# Side-chain requirements for a minibinder against a Caulobacter RelE/ParE toxin

The target is a RelE/ParE family toxin from a type II toxin-antitoxin system of Caulobacter. The site considered here is a helical surface near its N-terminus, where charged and hydrophobic side chains lie close together.

Target sequence: MKPVIVTPRAYEDIRRLEAWLIDKDIAAAERVGPLLFNAMMSLSEFPERGVQALRSRGRELFVPFGAHGYVVRYRVEATRVLIATVHHSLERR

Starting minibinder, 87 residues: SEKLEKKLIKALKKAISLRMDLEIPPNADDMSPEEVAEKLKKAGEAYEEIKKLVEKASKYPEYAKYARMLLKQASDEYEALIKKLSQ

In silico complex, binder last:
């Protein structure tokens, strides 16, 4: 099993997503952190869960939440899984 | 009550933002003693402010569960930072 390392950018993304939910649905805000954390930690055992990204060496894991979800972008390195970014499935980037 | 709710949401959002000061820096292993001291001072100030902001929200049933979760997350992050920079 490889340790999962969450980057500063991924932490910032999660904080932004949580903040967005607070004034929309605070019950959802309570749930999103644990949901994303559990999904990211599962990559320690199942690093190939996400699909291969088209233009990079990274992978993307879709995490369902309600009618939509979140996309966790990560890389599988020799000794670790590195979480790069997290976005809502409807975000443009 | 609408003004109160907006103030509580703003406080919680500020607490979330302040957690950036609790993060382990990318260059933690290369920091000078002066940089470590400055980071820990800023982190301590941020953590105290987070506790204050969360306490405001914790008094209201609709926000109390979220406020407790946010404080626990901040506490865990602060402990991890102290542990990392004290090595």
């Amino acid at each position: 099993m490889k340790p999962v390392i969450v980057t500063p950018r991924a932490y910032e993304d999660i904080r932004r997503l949580e903040a967005w939910l607070i004034d929309k649905d605070i019950a959802a805000a309570e749930r999103v952190g644990p949901l994303l954390f559990n999904a990211m930690m599962s990559l320690s055992e199942f690093p190939e869960r996400g699909v291969q990204a088209l233009r990079s060496r990274g992978r993307e894991l879709f995490v369902p939440f309600g009618a939509h979800g979140y996309v966790v972008r990560y890389r599988v390195e020799a000794t670790r899984v590195l979480i790069a970014t997290v976005h809502h499935s409807l975000e443009r980037r | 009550s609408e003004k109160l709710e907006k103030k509580l949401i703003k406080a919680l959002k500020k607490a979330i933002s302040l957690r950036m000061d609790l993060e382990i820096p990318p260059n933690a292993d290369d920091m000078s003693p002066e940089e470590v001291a400055e980071k820990l001072k800023k982190a301590g100030e941020a953590y105290e402010e987070i506790k204050k902001l969360v306490e405001k929200a914790s008094k209201y049933p609709e926000y109390a569960k979220y406020a407790r979760m946010l404080l626990k997350q901040a506490s865990d992050e602060y402990e991890a930072l102290i542990k990392k920079l004290s090595q």

All structures and effects on binding described here are computed, not measured.

In the starting model, the binder's first helix lies against target Arg15, Glu18, Ala19, Ile22 and Asp23, and the following loop reaches target Arg15 and Pro8. The third helix and the loop before it meet target Glu18, Ile22, Ile26, Ala29 and Glu30. Each variant is made from, and compared with, the best design so far, called the reference. Edits always refer to binder positions.

## 1. I16Y

With I16Y, predicted affinity falls sharply. Binder Ile16, in the first helix, rests among target Arg15, Glu18, Ala19 and Ile22, whereas the tyrosine variant cannot be placed reliably on the target. The rigid aromatic ring is probably too bulky for this space.

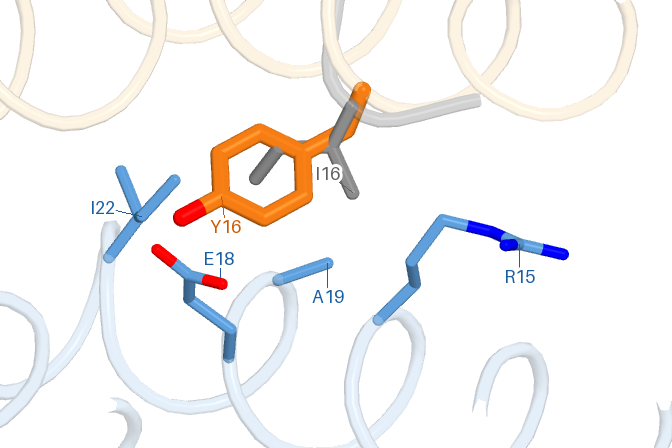
I16Y is laid onto the reference pose, with the old side chain in gray, the new one in orange, and target Arg15, Glu18, Ala19 and Ile22 in blue. Throughout, dashed lines are the polar contacts of just the one model drawn; the text follows the consensus of the predictions, so the two can differ.

## 2. M69R

M69R leaves predicted affinity about the same and is not retained. Binder Met69, in the third helix, lies against target Glu30. Arginine keeps that contact, adds a salt bridge to it and reaches target Pro34, while binder Lys13 loses its contact with target Ala19. The new ion pair may only just repay the cost of removing water from its charges.

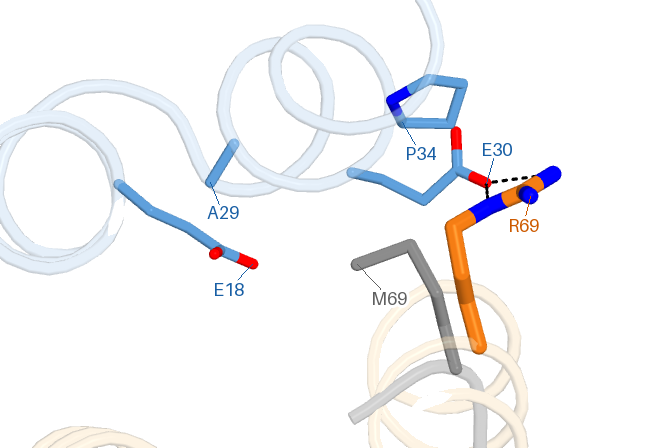
M69R is shown with target Glu18, Ala29, Glu30 and Pro34.

## 3. I9K

Predicted affinity rises with I9K, and this variant becomes the reference. In the binder's first helix, Ile9 touches target Ile22 and Asp23, while Lys9 touches only Ile22, so the contacts alone do not explain the gain. Plausibly, lysine's methylene groups preserve some hydrophobic packing while its positive charge complements the nearby aspartate.

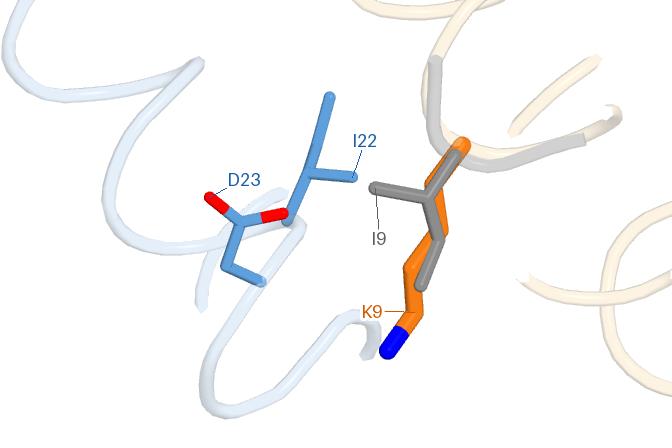
I9K is shown beside target Ile22 and Asp23.

## 4. R19Y

R19Y brings a large fall in predicted affinity. Binder Arg19 extends from the first helix to form a salt bridge with target Glu18, and with tyrosine there the model finds no dependable binding arrangement. A neutral ring cannot supply arginine's charge or flexible reach, either of which may matter here.

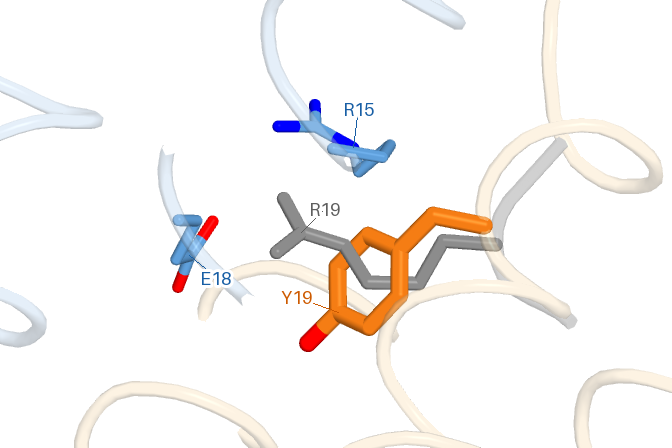
R19Y is superimposed on the reference pose near target Arg15 and Glu18.

## 5. K9E/Y66R

For the pair K9E/Y66R, predicted affinity falls steeply. In the reference, binder Lys9 contacts target Ile22, and binder Tyr66, in the third helix, hydrogen-bonds to target Glu18 while lying against Ile22, Ile26, Ala29 and Glu30. The variant's placement is uncertain. Glutamate may repel target Asp23 and arginine may suit the hydrophobic patch poorly, but this comparison cannot separate the two effects.

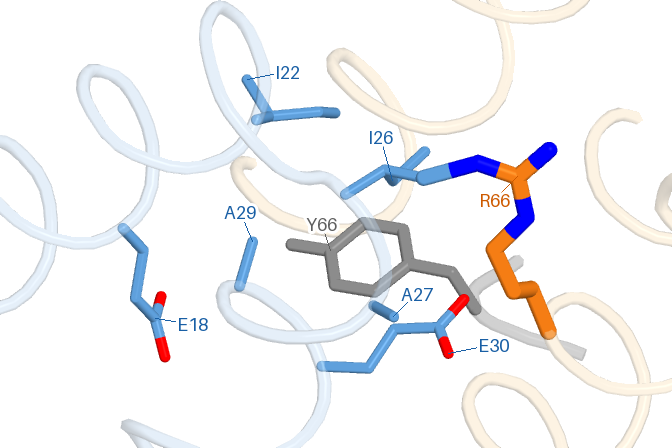
The Y66R edit is shown with target Glu18, Ile22, Ile26, Ala27, Ala29 and Glu30.

## 6. R19Q

Predicted affinity falls far below the reference with R19Q. No well-defined complex is obtained once binder Arg19, the salt-bridge partner of target Glu18, becomes glutamine. Because glutamine is flexible and polar, aromatic bulk is unlikely to be the whole problem at this position. Loss of charge or length would account for both replacements.

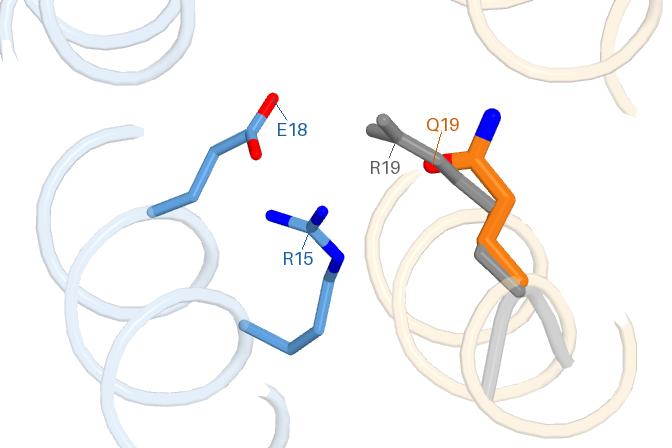
R19Q is overlaid on the reference pose beside target Arg15 and Glu18.

## 7. Y66F

Under Y66F, predicted affinity falls. Phenylalanine still covers target Ile22, Ile26, Ala29 and Glu30 and makes a backbone hydrogen bond with Glu30, but it lacks the hydroxyl that bonds to target Glu18. Elsewhere, binder Glu23 loses contact with target Tyr11, and binder Lys65 loses its salt bridge to target Glu30. The hydroxyl appears to contribute beyond the ring's packing, perhaps also by helping to orient the binder.

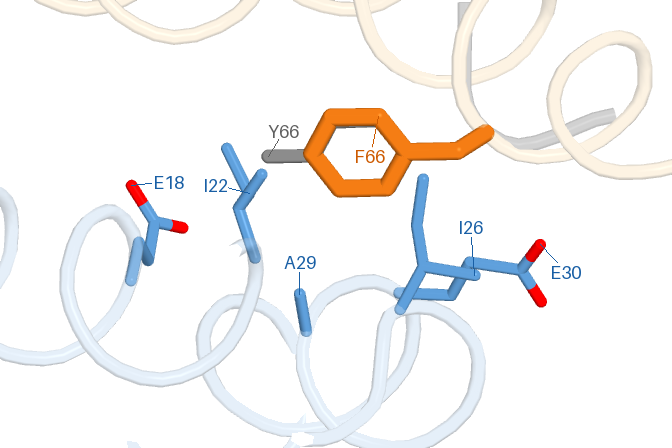
Y66F is shown among target Glu18, Ile22, Ile26, Ala29 and Glu30.

## 8. Y66R

Y66R alone makes predicted affinity fall sharply. Arginine keeps contact with target Ile26 and Glu30 but gives up Ile22, Ala29 and the hydrogen bond to Glu18. Binder Met69 also leaves target Glu30. New contacts, from binder Leu12 to target Ile22 and from binder Met20 to target Tyr11 and Glu12, do not compensate. Despite the flanking glutamates, this patch seems to favor a ring over a positive charge.

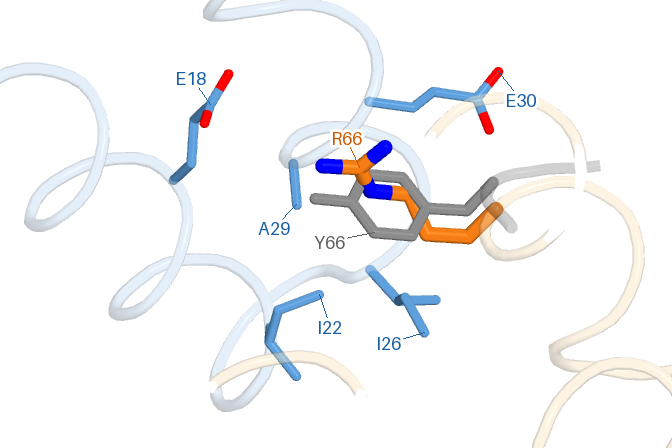
Y66R is shown against target Glu18, Ile22, Ile26, Ala29 and Glu30.

## 9. K13M/R19Y

A large fall in predicted affinity follows K13M/R19Y. Binder Lys13, in the first helix, lies over target Ala19 and Ile22 and pairs with Asp23, while binder Arg19 pairs with target Glu18. The variant removes both positive charges and yields no trustworthy pose. Since R19Y is already very costly alone, the effect of K13M remains unresolved.

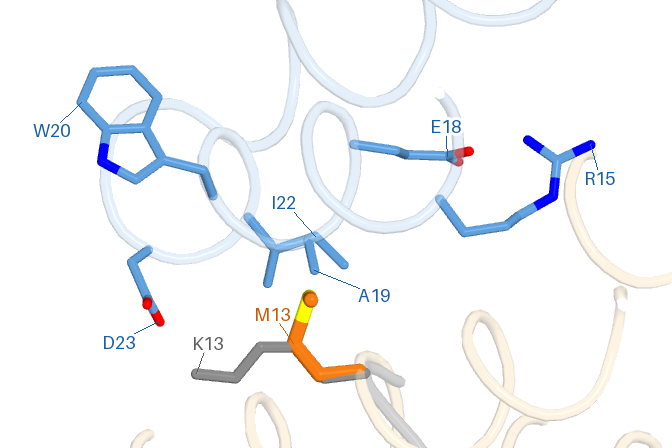
The K13M edit is laid onto the reference pose with target Arg15, Glu18, Ala19, Trp20, Ile22 and Asp23.

## 10. I16M/Q73I

Predicted affinity is essentially unchanged by I16M/Q73I, and neither edit is kept. Binder Met16 preserves isoleucine's contacts with target Arg15, Glu18 and Ile22 and adds Ala19. In the third helix, binder Gln73 only grazes target Glu18 and Pro34, and Ile73 has no persistent partner. Unless the edits offset each other, position 16 accommodates a flexible aliphatic chain much more readily than tyrosine.

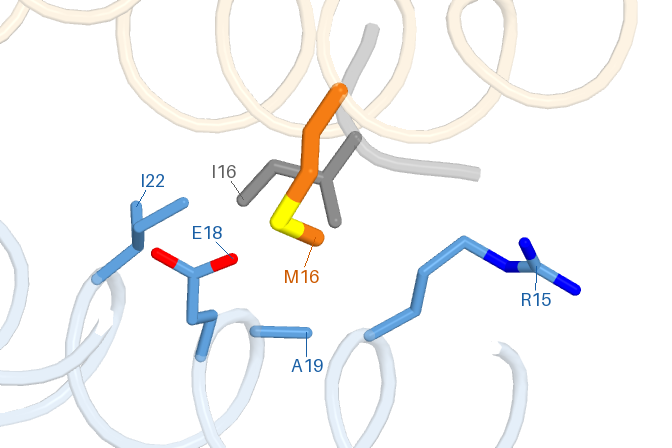
The I16M edit is shown with target Arg15, Glu18, Ala19 and Ile22.

## 11. K65S

With K65S, predicted affinity rises, and the edit joins I9K in the reference. Binder Lys65, in the third helix, leans on target Glu30 and forms a salt bridge with it; serine makes a hydrogen bond to the same residue instead. A short side chain loses less conformational freedom on binding, which may outweigh the value of an ion pair.

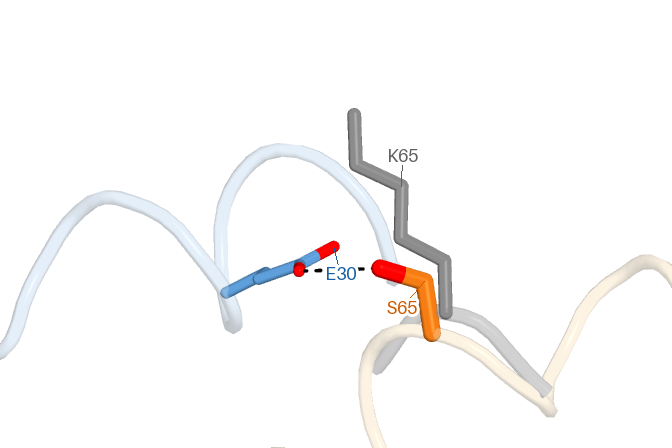
K65S is shown next to target Glu30.

## 12. K39Y/Y66R

Predicted affinity falls steeply for K39Y/Y66R. Binder position 39, in the second helix, makes no lasting target contact as either residue. Binder Arg66 touches target Ile26, Ala29 and Glu30 but loses Glu18 and Ile22, while binder Met20 gains contacts with target Tyr11, Glu12 and Arg15. Given its effect alone, Y66R is the likely cause.

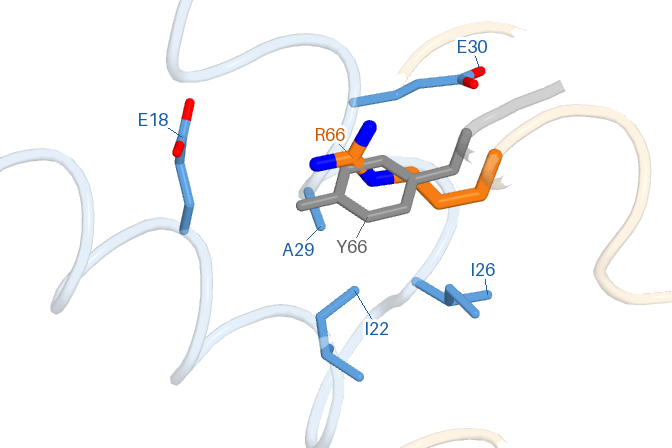
The Y66R edit is drawn with target Glu18, Ile22, Ile26, Ala29 and Glu30.

## 13. Y66R

When Y66R is made alone in the reference containing Ser65, predicted affinity again falls by a wide margin. Binder Tyr66 spans target Glu18, Ile22, Ile26, Ala29 and Glu30, whereas the arginine variant has no reliable placement. Removing the neighboring positive charge at binder position 65 evidently does not make arginine acceptable.

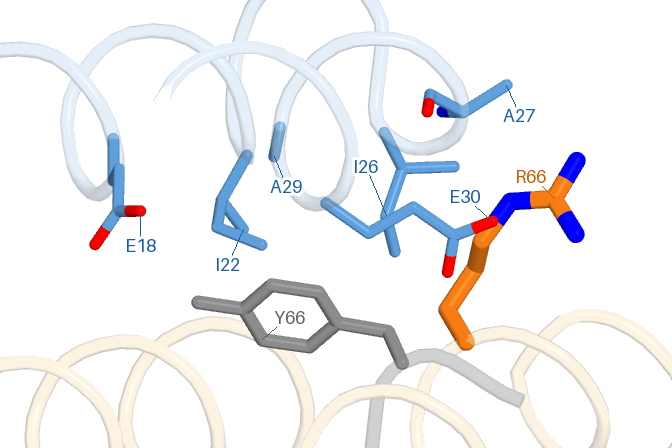
Y66R is shown near target Glu18, Ile22, Ile26, Ala27, Ala29 and Glu30.

## 14. R19F

R19F causes predicted affinity to fall sharply. The variant has no well-defined bound position, although in this reference binder Arg19 merely brushes target Arg15 and shows no salt bridge. Those contacts do not explain so large a loss. All the replacements tried here remove a positive charge, so longer-range attraction to target Glu18 is one possible explanation.

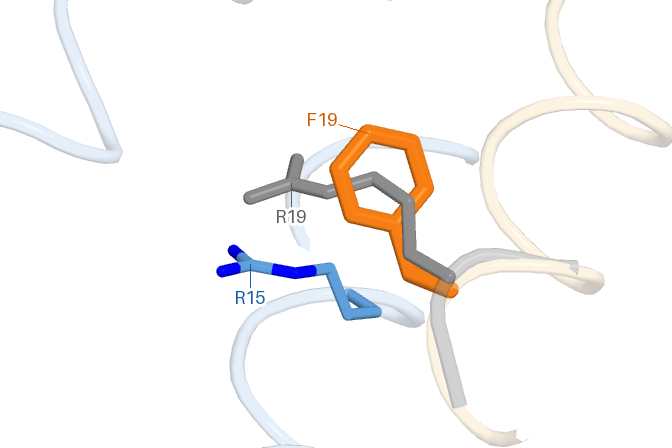
R19F is superimposed on the reference pose beside target Arg15.

## 15. Y66K

With Y66K, predicted affinity falls far below the reference. Lysine replaces the binder ring that covers target Ile22, Ile26 and Ala29 and the hydroxyl that bonds to Glu18, and the complex can no longer be modelled with confidence. As with arginine, a flexible charged chain is probably a poor substitute for a flat aromatic surface.

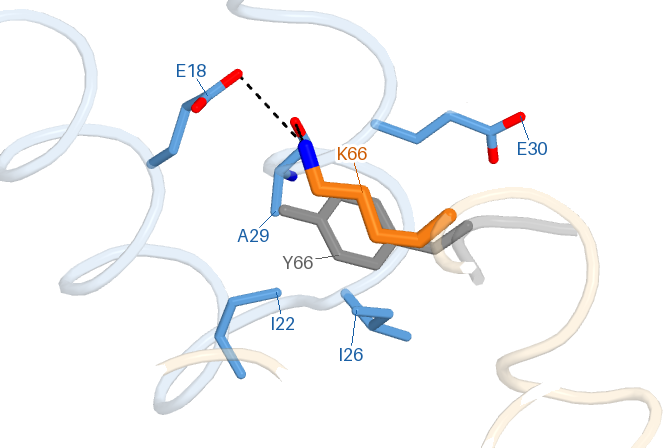
Y66K is shown with target Glu18, Ile22, Ile26, Ala29 and Glu30.

## 16. I16V/M20G

Predicted affinity rises sharply with I16V/M20G, and both edits enter the reference. Binder Val16 keeps contact with target Arg15 and Glu18 but releases Ala19 and Ile22, and binder Leu12 now meets that isoleucine. One turn along the first helix, binder Met20 has no stable target contact, whereas Gly20 lightly touches target Arg15. Smaller side chains may let the helix settle more favorably, but neither edit is tested alone, so the gain belongs to the pair.

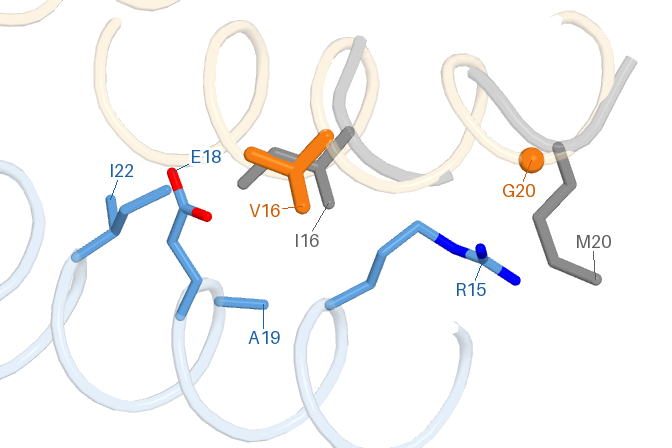
I16V/M20G is shown with target Arg15, Glu18, Ala19 and Ile22.

## 17. L70A

After L70A, predicted affinity holds about level, and the reference stands. Binder Leu70, in the third helix, makes only glancing contact with target Glu18, and alanine makes none that persists. The leucine side chain therefore seems to contribute little to the interface.

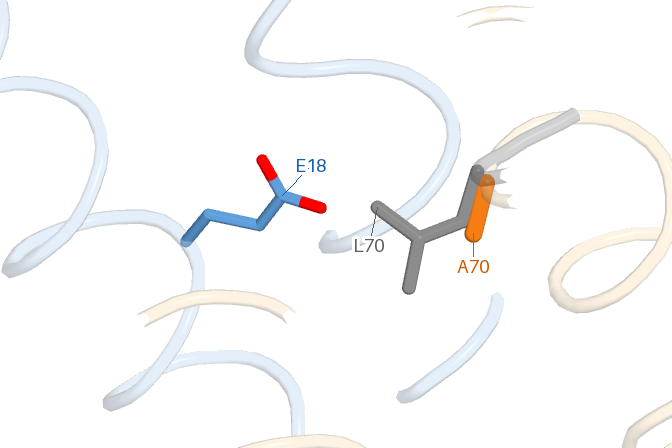
L70A is shown near target Glu18.

## The final design and what the target favors

The best design overall carries I9K/I16V/M20G/K65S. Its interface is modelled with confidence, and its predicted affinity is far above that of the start.

Final sequence: SEKLEKKLKKALKKAVSLRGDLEIPPNADDMSPEEVAEKLKKAGEAYEEIKKLVEKASKYPEYASYARMLLKQASDEYEALIKKLSQ

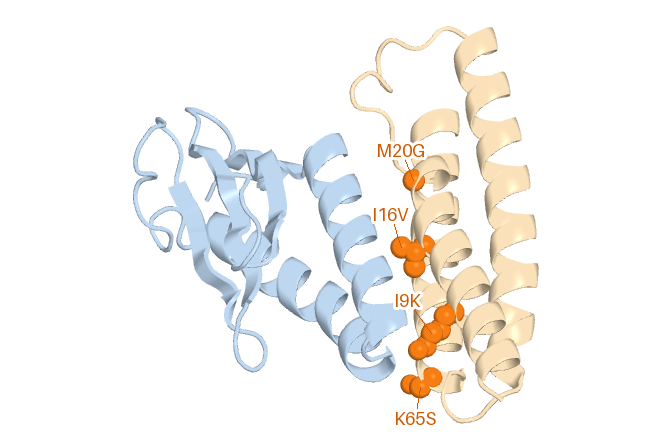
The final complex is shown with the target in pale blue, the binder in pale orange, and the side chains that differ from the start as orange spheres.

The predictions favor a binder anchored by Tyr66 and Arg19, both of which engage target Glu18 in the final model. Binder position 66 calls for a ring over target Ile22, Ile26 and Ala29, together with a hydroxyl for hydrogen bonding. At position 19, arginine is strongly preferred to every neutral residue tried.

Around these anchors, the favored design has binder Lys9 and Lys13 beside target Ile22 and Asp23, with Lys9 bonding to the aspartate's backbone and Lys13 pairing with its charge. A short polar serine at binder position 65 suits target Glu30, and valine at 16 is favored in combination with glycine at 20. Binder Leu12, Glu23, Pro26, Tyr63 and Met69 complete the interface at target Ile22, Arg15, Pro8, Ile26 and Glu30 respectively, although only Met69 is varied.

The predictions argue against a bulky tyrosine at binder position 16, loss of the arginine at 19, and removal of the hydroxyl or, more severely, replacement of the ring by a positive side chain at 66. They also give no automatic reward for extra contacts or salt bridges: near target Glu30, an added ion pair changes little, and exchanging another for a serine hydrogen bond raises predicted affinity.